# Designing a nanobody against a DUF4440 protein

The target is a DUF4440 domain-containing protein from Aquabacterium.

Target sequence: MHLSPMDDLLKTLSALELALHHPGSTLTFREFDALLHPDFHEVGKSGQAYSRAEVLNFLSLHPGPMPTAAHDLQVSLLTPGCALLTYRSVHLDTPEPLHVLRSSVWQMHEGHWRLRYHQGTVAFC

Starting nanobody, numbered sequentially along the chain: QVQLQESGGGLVQAGGSLKLSCTASGLTSGIFRMGWFRQIARKKREFVASIILNVGYTNYLDSVKGRFIISRDDAKNTLYLQMNSLKPEDTAVYYCAAEGPFDPLGYGDEYDYWGQGTQVTVSS

Co-folded model of the target and the binder:
């Protein structure tokens, strides 16, 4: 059994996305820094925007893994070297888990996939 | 940076009503979600009701749906829980909680701020 090019891309970008969910478990500051595109920014589920520097500072200071699950991961190749990853996230082990629909734009930059943009939107379902 | 203070607890007969209040002070403009939790002796803290402030979406523990009503007065930075048709099983310490706007890459779904709690006792 071999994977299609899109199945390979989905597997690759999902692994990179999930690595950012667990900043204290497997990655160093340099590894997080390398995963973020120079022009990266995001908007959280609350509507608040975060700069690259703010996100990187949080990731470098976070004490350990976040118990979060990702479901329904899908990838679309928008153009060579630019992909959209979408999924639904949920916190584990909380008394009131919120489901958040998330979109991430990953862009090939200097030979590496780097996160260009991330946005979360609360799912009311 | 946010302080929460509950009030309105007390002793009530089964079938009665109470209205809890929670006043928020400090840096309150960034609060994303507020909620009520309760702790029955020797059990884990249990979710009761919540409201997402920007859109007004409410959620309730199944066993309190139709009996409890969460609401908020934005001008007073006060969260309410109207508790009707109270049962002895509702006896607990009730906590107000608030969640700030922090959500970098999906890490910030935790309730960050907690009050000290108010006792509600429902006699049979």
């Amino acid at each position: 059994m071999h994977l299609s090019p899109m199945d390979d891309l989905l597997k690759t970008l999902s692994a990179l996305e999930l690595a950012l969910h667990h900043p204290g478990s497997t990655l160093t500051f340099r590894e997080f820094d390398a995963l973020l595109h120079p022009d990266f920014h995001e908007v959280g589920k609350s509507g608040q925007a975060y700069s690259r520097a703010e996100v990187l500072n949080f990731l470098s200071l976070h004490p350990g893994p976040m118990p979060t699950a990702a479901h329904d991961l899908q990838v679309s190749l928008l153009t060579p070297g630019c992909a959209l990853l979408t999924y639904r996230s949920v916190h584990l082990d909380t008394p009131e888990p919120l489901h958040v629909l998330r979109s991430s734009v990953w862009q090939m930059h200097e030979g590496h996939w780097r996160l260009r943009y991330h946005q979360g939107t609360v799912a009311f379902c | 940076q946010v302080q929460l203070q509950e009030s309105g607890g007390g002793l009530v007969q089964a079938g009665g009503s109470l209205k809890l209040s929670c006043t928020a002070s400090g840096l309150t403009s960034g609060i994303f979600r507020m909620g009520w939790f309760r702790q029955i002796a020797r059990k884990k803290r249990e979710f009761v009701a919540s409201i997402i402030l920007n859109v007004g979406y409410t959620n309730y523990l199944d066993s309190v749906k139709g009996r409890f009503i969460i609401s908020r007065d934005d001008a007073k930075n006060t969260l309410y829980l109207q508790m009707n048709s109270l049962k002895p099983e509702d006896t607990a310490v009730y906590y107000c909680a608030a969640e700030g706007p922090f959500d970098p890459l999906g890490y910030g779904d935790e309730y960050d701020y907690w009050g000290q709690g108010t006792q509600v006792t429902v006699s049979s």

All structures and effects on binding here are computed, not measured, and may be mistaken.

## The three binding loops

Step 1 is Y107L+Y111R, made on the starting design, our baseline. In the binder's CDR3, Tyr107 rests against target Pro23, Phe58 and Met66, while Tyr111 hydrogen-bonds to target Glu96. The pair is predicted to destabilize the complex strongly. No reliable bound structure emerges, and either tyrosine could be the important loss.

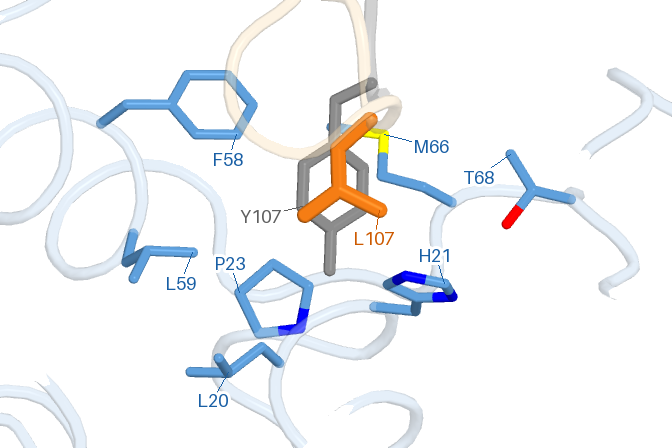
Y107L near target Pro23, Phe58 and Met66, with the old side chain gray, the new one orange and target residues blue. Dashes in these pictures mark polar contacts in a single prediction; only those that persist from model to model count as bonds in the text.

Step 2 is N54S+D112Q. Asn54 in CDR2 only grazes target Ser46, and Asp112 in CDR3 has no lasting contact. These substitutions are predicted to stabilize the complex, and they enter the baseline. Neither new residue holds the target, so direct contacts do not explain the gain. It may be indirect, since binder Asp103 gains hydrogen bonds to target Ser46, and binder Pro104 now meets target Tyr50.

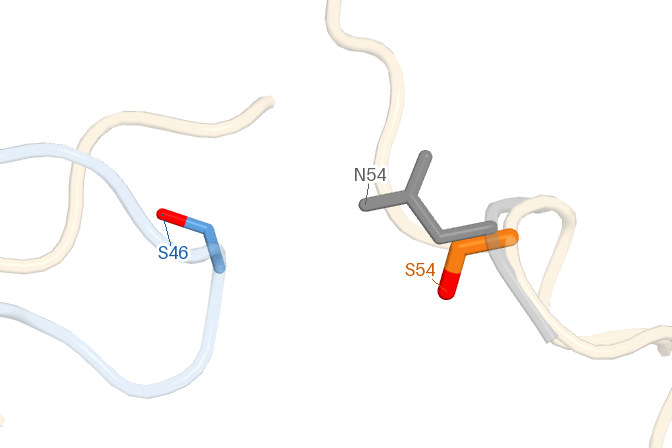
N54S beside target Ser46.

Step 3 is F32Y+S50R. Phe32 in CDR1 lies against target Lys45, Ser46, Leu98 and Val122, and Ser50 in CDR2 hydrogen-bonds to target Glu96. A large destabilization is predicted, with no dependable pose. Arginine may be too long for the serine's space, or the added hydroxyl may be costly to bury.

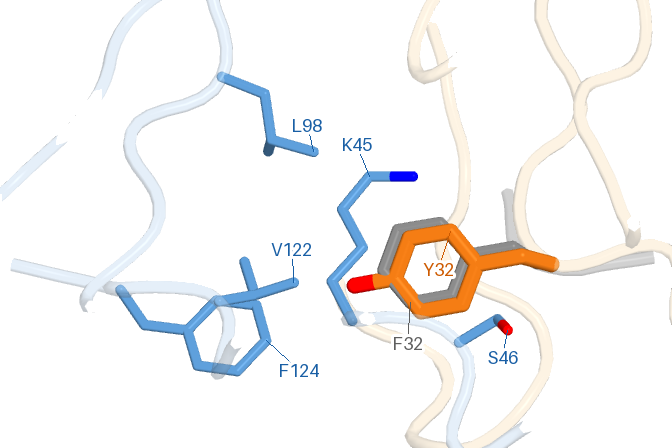
F32Y among target Lys45, Ser46, Leu98 and Val122.

## CDR3 and the surface around target Phe58

Step 4, G106A+Y107F, alters neighbours in CDR3. The Gly106 backbone hydrogen-bonds to target His91. Tyr107 now bonds to the backbone of target Leu20 and touches a patch including Pro23, Phe58 and Leu59. The change is predicted to destabilize the complex. Ala106 meets target His21 and Arg102, and Phe107 keeps much of the packing, but both hydrogen bonds disappear, which may explain the cost.

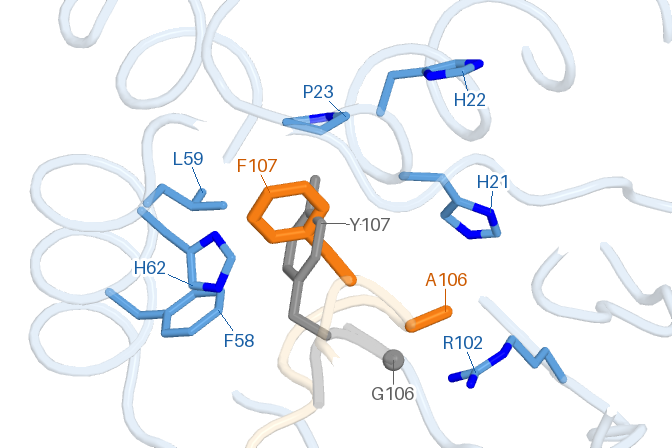
G106A+Y107F with target His21, Pro23, Phe58 and Arg102.

In step 5, Y57I+F102E replaces Tyr57 in CDR2, which touches target Phe124, and Phe102 in CDR3, which touches target Tyr50 and Phe58. This is predicted to destabilize the complex greatly. Ile57 keeps its partner, but Glu102 turns toward target Lys45 and Ser46, and binder Glu99 loses its salt bridge to Lys45. The new charge probably suits the aromatic patch poorly and rearranges the loop.

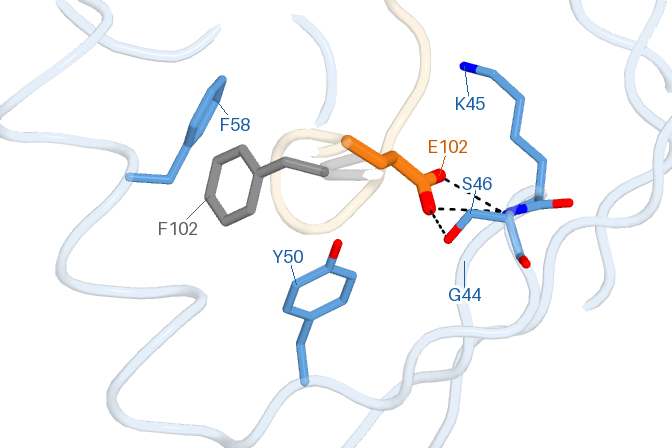
F102E with target Lys45, Ser46, Tyr50 and Phe58.

Step 6, G106N+Y107F, returns to the glycine bonded to target His91 and the tyrosine beside target Phe58. The prediction is severe destabilization, without a credible bound model. Only position 106 differs from step 4, so asparagine fares worse than alanine here, perhaps because the loop has little room.

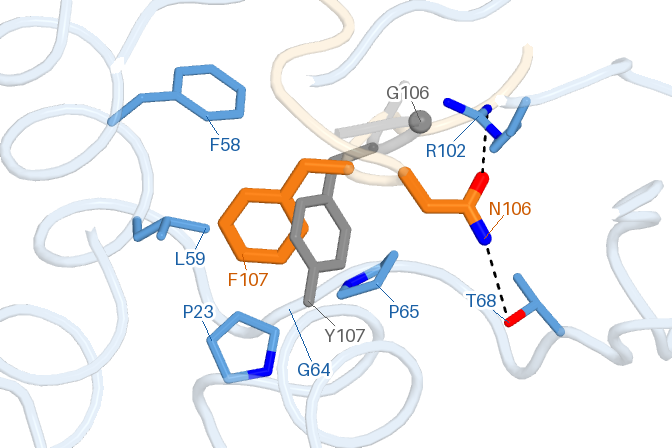
G106N+Y107F near target Pro23, Phe58, Leu59 and Arg102.

## Around target Lys45 and Glu96

Step 7 is S50K+D103N. Binder Ser50 bonds to target Glu96, while Asp103 in CDR3 forms a salt bridge with target Lys45 and hydrogen bonds with Lys45, Ser46 and Tyr50. Together the substitutions are predicted to destabilize the complex sharply, and the binder's placement becomes uncertain. Asparagine cannot keep the salt bridge and lysine may crowd its site, so either could be responsible.

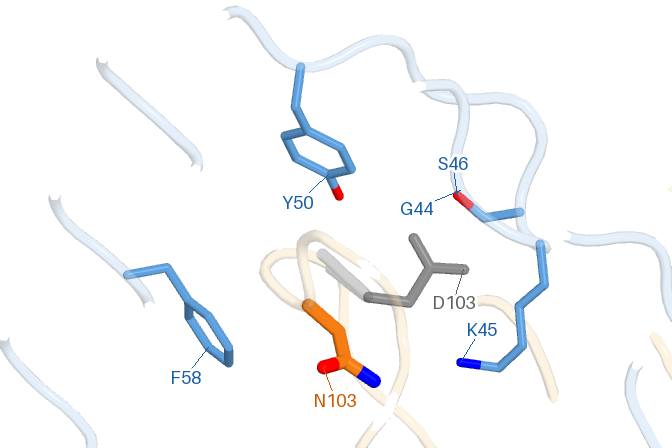
D103N beside target Gly44, Lys45, Ser46 and Tyr50.

Step 8 is R33Y+F102P. Arg33 in CDR1 pairs with target Glu96 and touches Leu98, while binder Phe102 leans on target Tyr50 and Phe58. Strong destabilization is predicted, leaving no trustworthy pose. Plausible causes are the missing positive charge and proline's restriction of the CDR3 backbone.

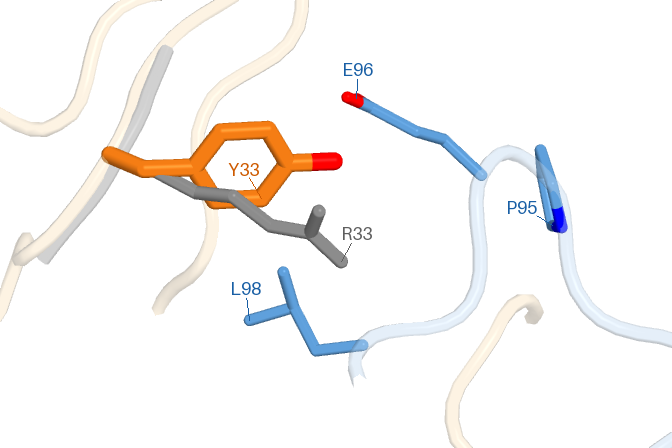
R33Y laid onto the baseline's pose, near target Pro95, Glu96 and Leu98.

## The flanks of CDR3

Step 9, F102H+E110K, changes that same phenylalanine and binder Glu110, which touches target Met66 and Thr94. Predicted stability is about unchanged, so the baseline stays. His102 only brushes target Tyr50, while Lys110 forms a salt bridge with target Asp93. A gain at one site may offset a loss at the other.

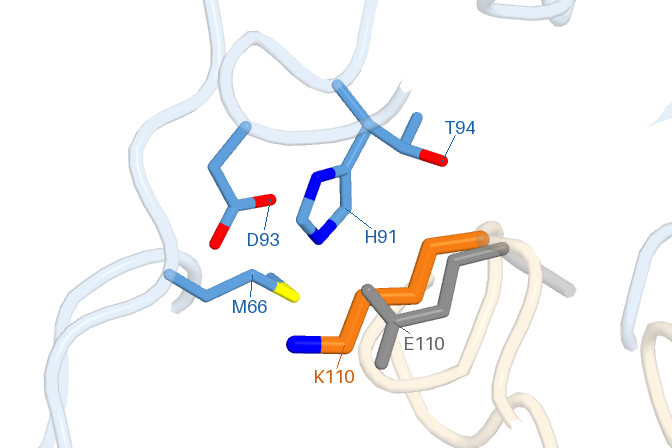
E110K with target Met66, His91, Asp93 and Thr94.

Step 10 is P101N+E110Y. The backbone of binder Pro101 hydrogen-bonds to target Ser46 and Tyr50, and binder Glu110 lies against target Met66 and Thr94. The variant is predicted to stabilize the complex and becomes the baseline. Asn101 touches Ser46 and keeps the bond to Tyr50, while Tyr110 settles against target His91 and Thr94. Aromatic packing or a freer backbone could help, but their shares cannot be separated.

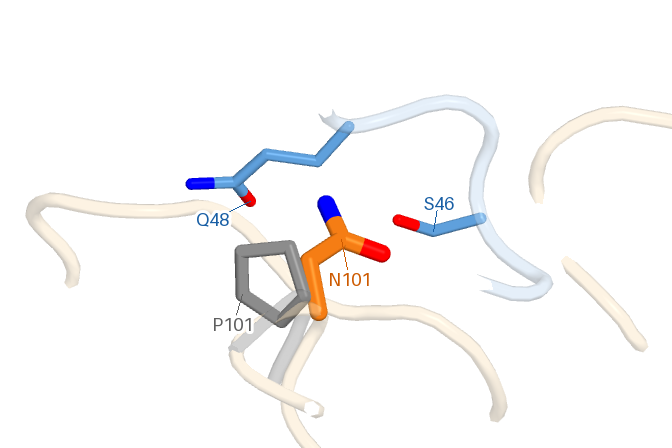
P101N beside target Ser46 and Gln48.

## The middle of CDR3 and the neighbouring loops

Step 11, G100I+G106N, replaces two CDR3 glycines. In this baseline Gly100 skims target Lys45, and Gly106 skims target His91 and Arg102. The pair is predicted to destabilize the complex heavily, and no convincing pose is found. With so little contact, these glycines may matter for the loop shapes they allow.

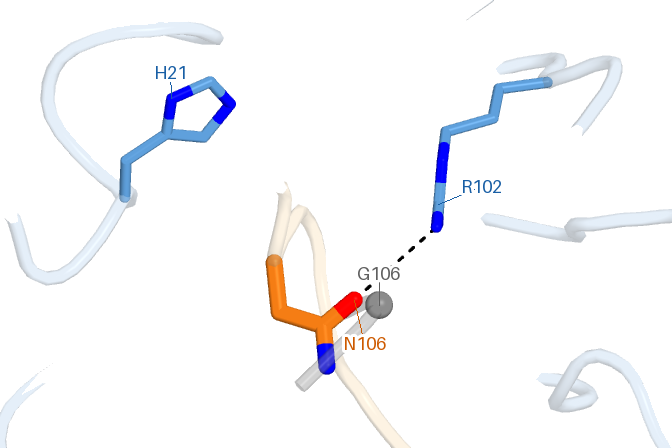
G106N near target His21 and Arg102.

Step 12 is R33H+G106S, at the binder arginine paired with target Glu96 and the glycine near target His91. A large loss of stability is predicted. His33 still touches target Leu98 but loses both the salt bridge and the hydrogen bond to Glu96. Ser106 bonds to target His21, apparently too little to offset that loss or any strain in the loop.

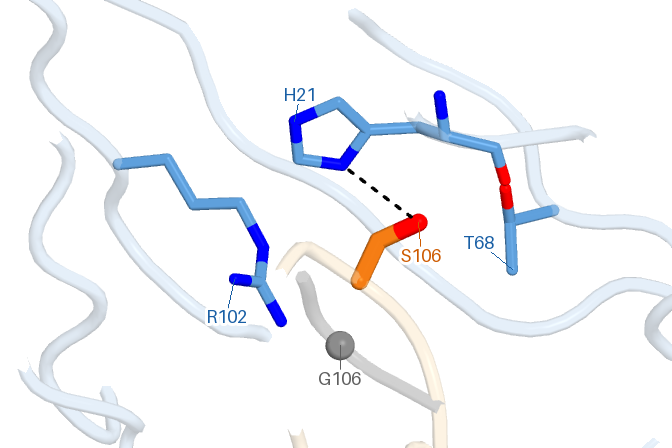
G106S with target His21, Thr68 and Arg102.

Step 13 is E99F+F102H. Binder Glu99 forms a salt bridge with target Lys45, and binder Phe102 contacts target Tyr50 and Phe58. The substitutions are predicted to destabilize the complex greatly, with no reliable arrangement of the chains. Since F102H is tolerated in step 9, albeit in another background, losing Glu99 is the likelier cause.

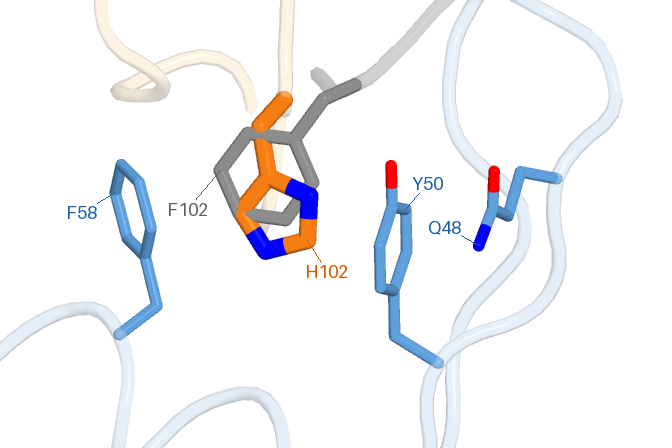
F102H near target Gln48, Tyr50 and Phe58.

Step 14, F32W+L105Y, enlarges two binder residues. Phe32 touches target Lys45, Ser46 and Val122, while Leu105 nestles among target His21, Glu42, Val55, Leu59 and His118. The complex is predicted to be far less stable. Trp32 keeps its neighbours, but Tyr105 leaves Val55 and Leu59 and bonds to target Glu17, and binder Glu99 loses its salt bridge. Extra bulk at either site may distort the fit.

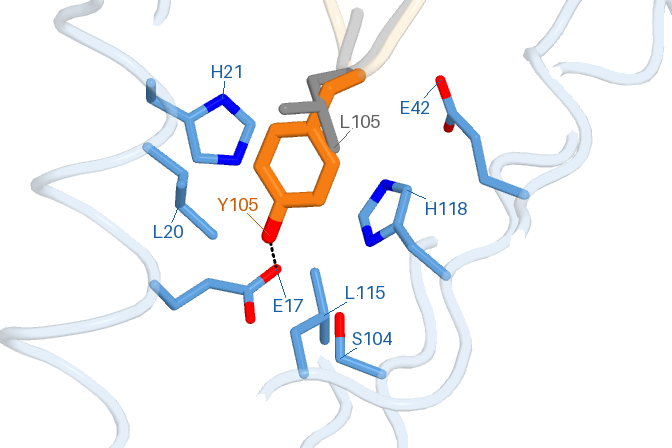
L105Y among target Glu17, His21, Glu42 and His118.

Step 15 is S50A+D103W. Binder Ser50 bonds to target Glu96, and binder Asp103 to target Lys45 and Tyr50. This is predicted to destabilize the complex severely. Ala50 makes no lasting contact, Trp103 touches only target Phe58, and the binder also loses the Arg33 salt bridge and Phe102 packing. Nonpolar side chains seem unable to sustain these polar networks.

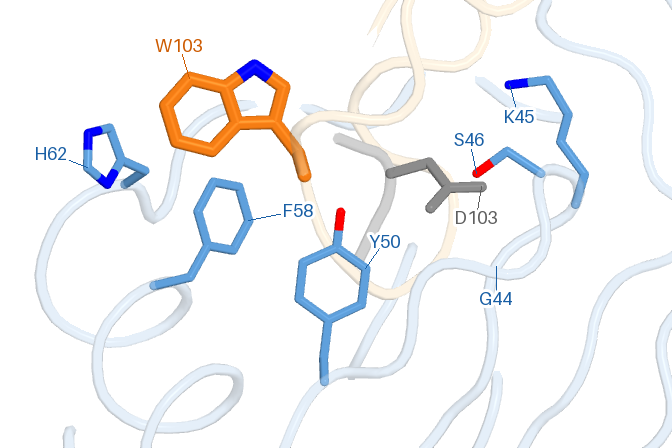
D103W with target Lys45, Ser46, Tyr50 and Phe58.

## The whole interface

The best design carries N54S+D112Q+P101N+E110Y and is predicted to form a far more stable complex than the starting nanobody, with moderate confidence in the modelled interface.

Final sequence: QVQLQESGGGLVQAGGSLKLSCTASGLTSGIFRMGWFRQIARKKREFVASIILSVGYTNYLDSVKGRFIISRDDAKNTLYLQMNSLKPEDTAVYYCAAEGNFDPLGYGDYYQYWGQGTQVTVSS

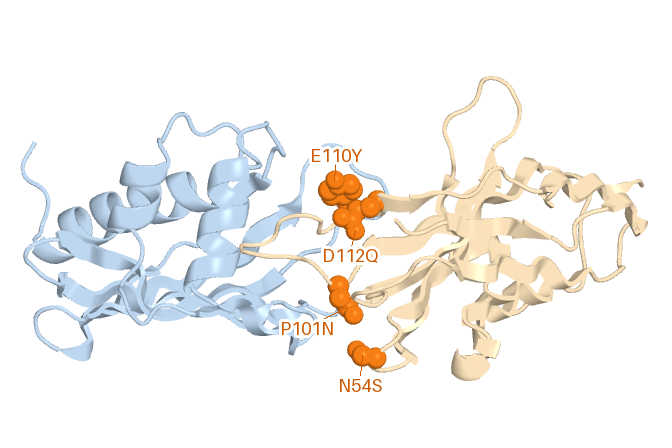
The final complex, with the target pale blue, the binder pale orange and side chains that differ from the start as orange spheres.

Because the substitutions come in pairs, lessons about single positions are inferences. The predictions favor acidic binder residues at 99, 103 and 109 around target Lys45. Around target Glu96, they favor the binder's positive Arg33, supported by hydrogen bonds from a small Ser50, Asn59 and Tyr111.

For packing, they favor binder Phe102, Pro104 and Tyr107 against target Phe58, a leucine at 105 against target Val55 and Leu59, and a phenylalanine at 32 against target Val122. Binder positions 54, 101, 110 and 112 offer room for change. The predictions argue against removing the salt bridges, replacing Gly106, enlarging residues 32, 50 or 105, and putting glutamate or proline at 102.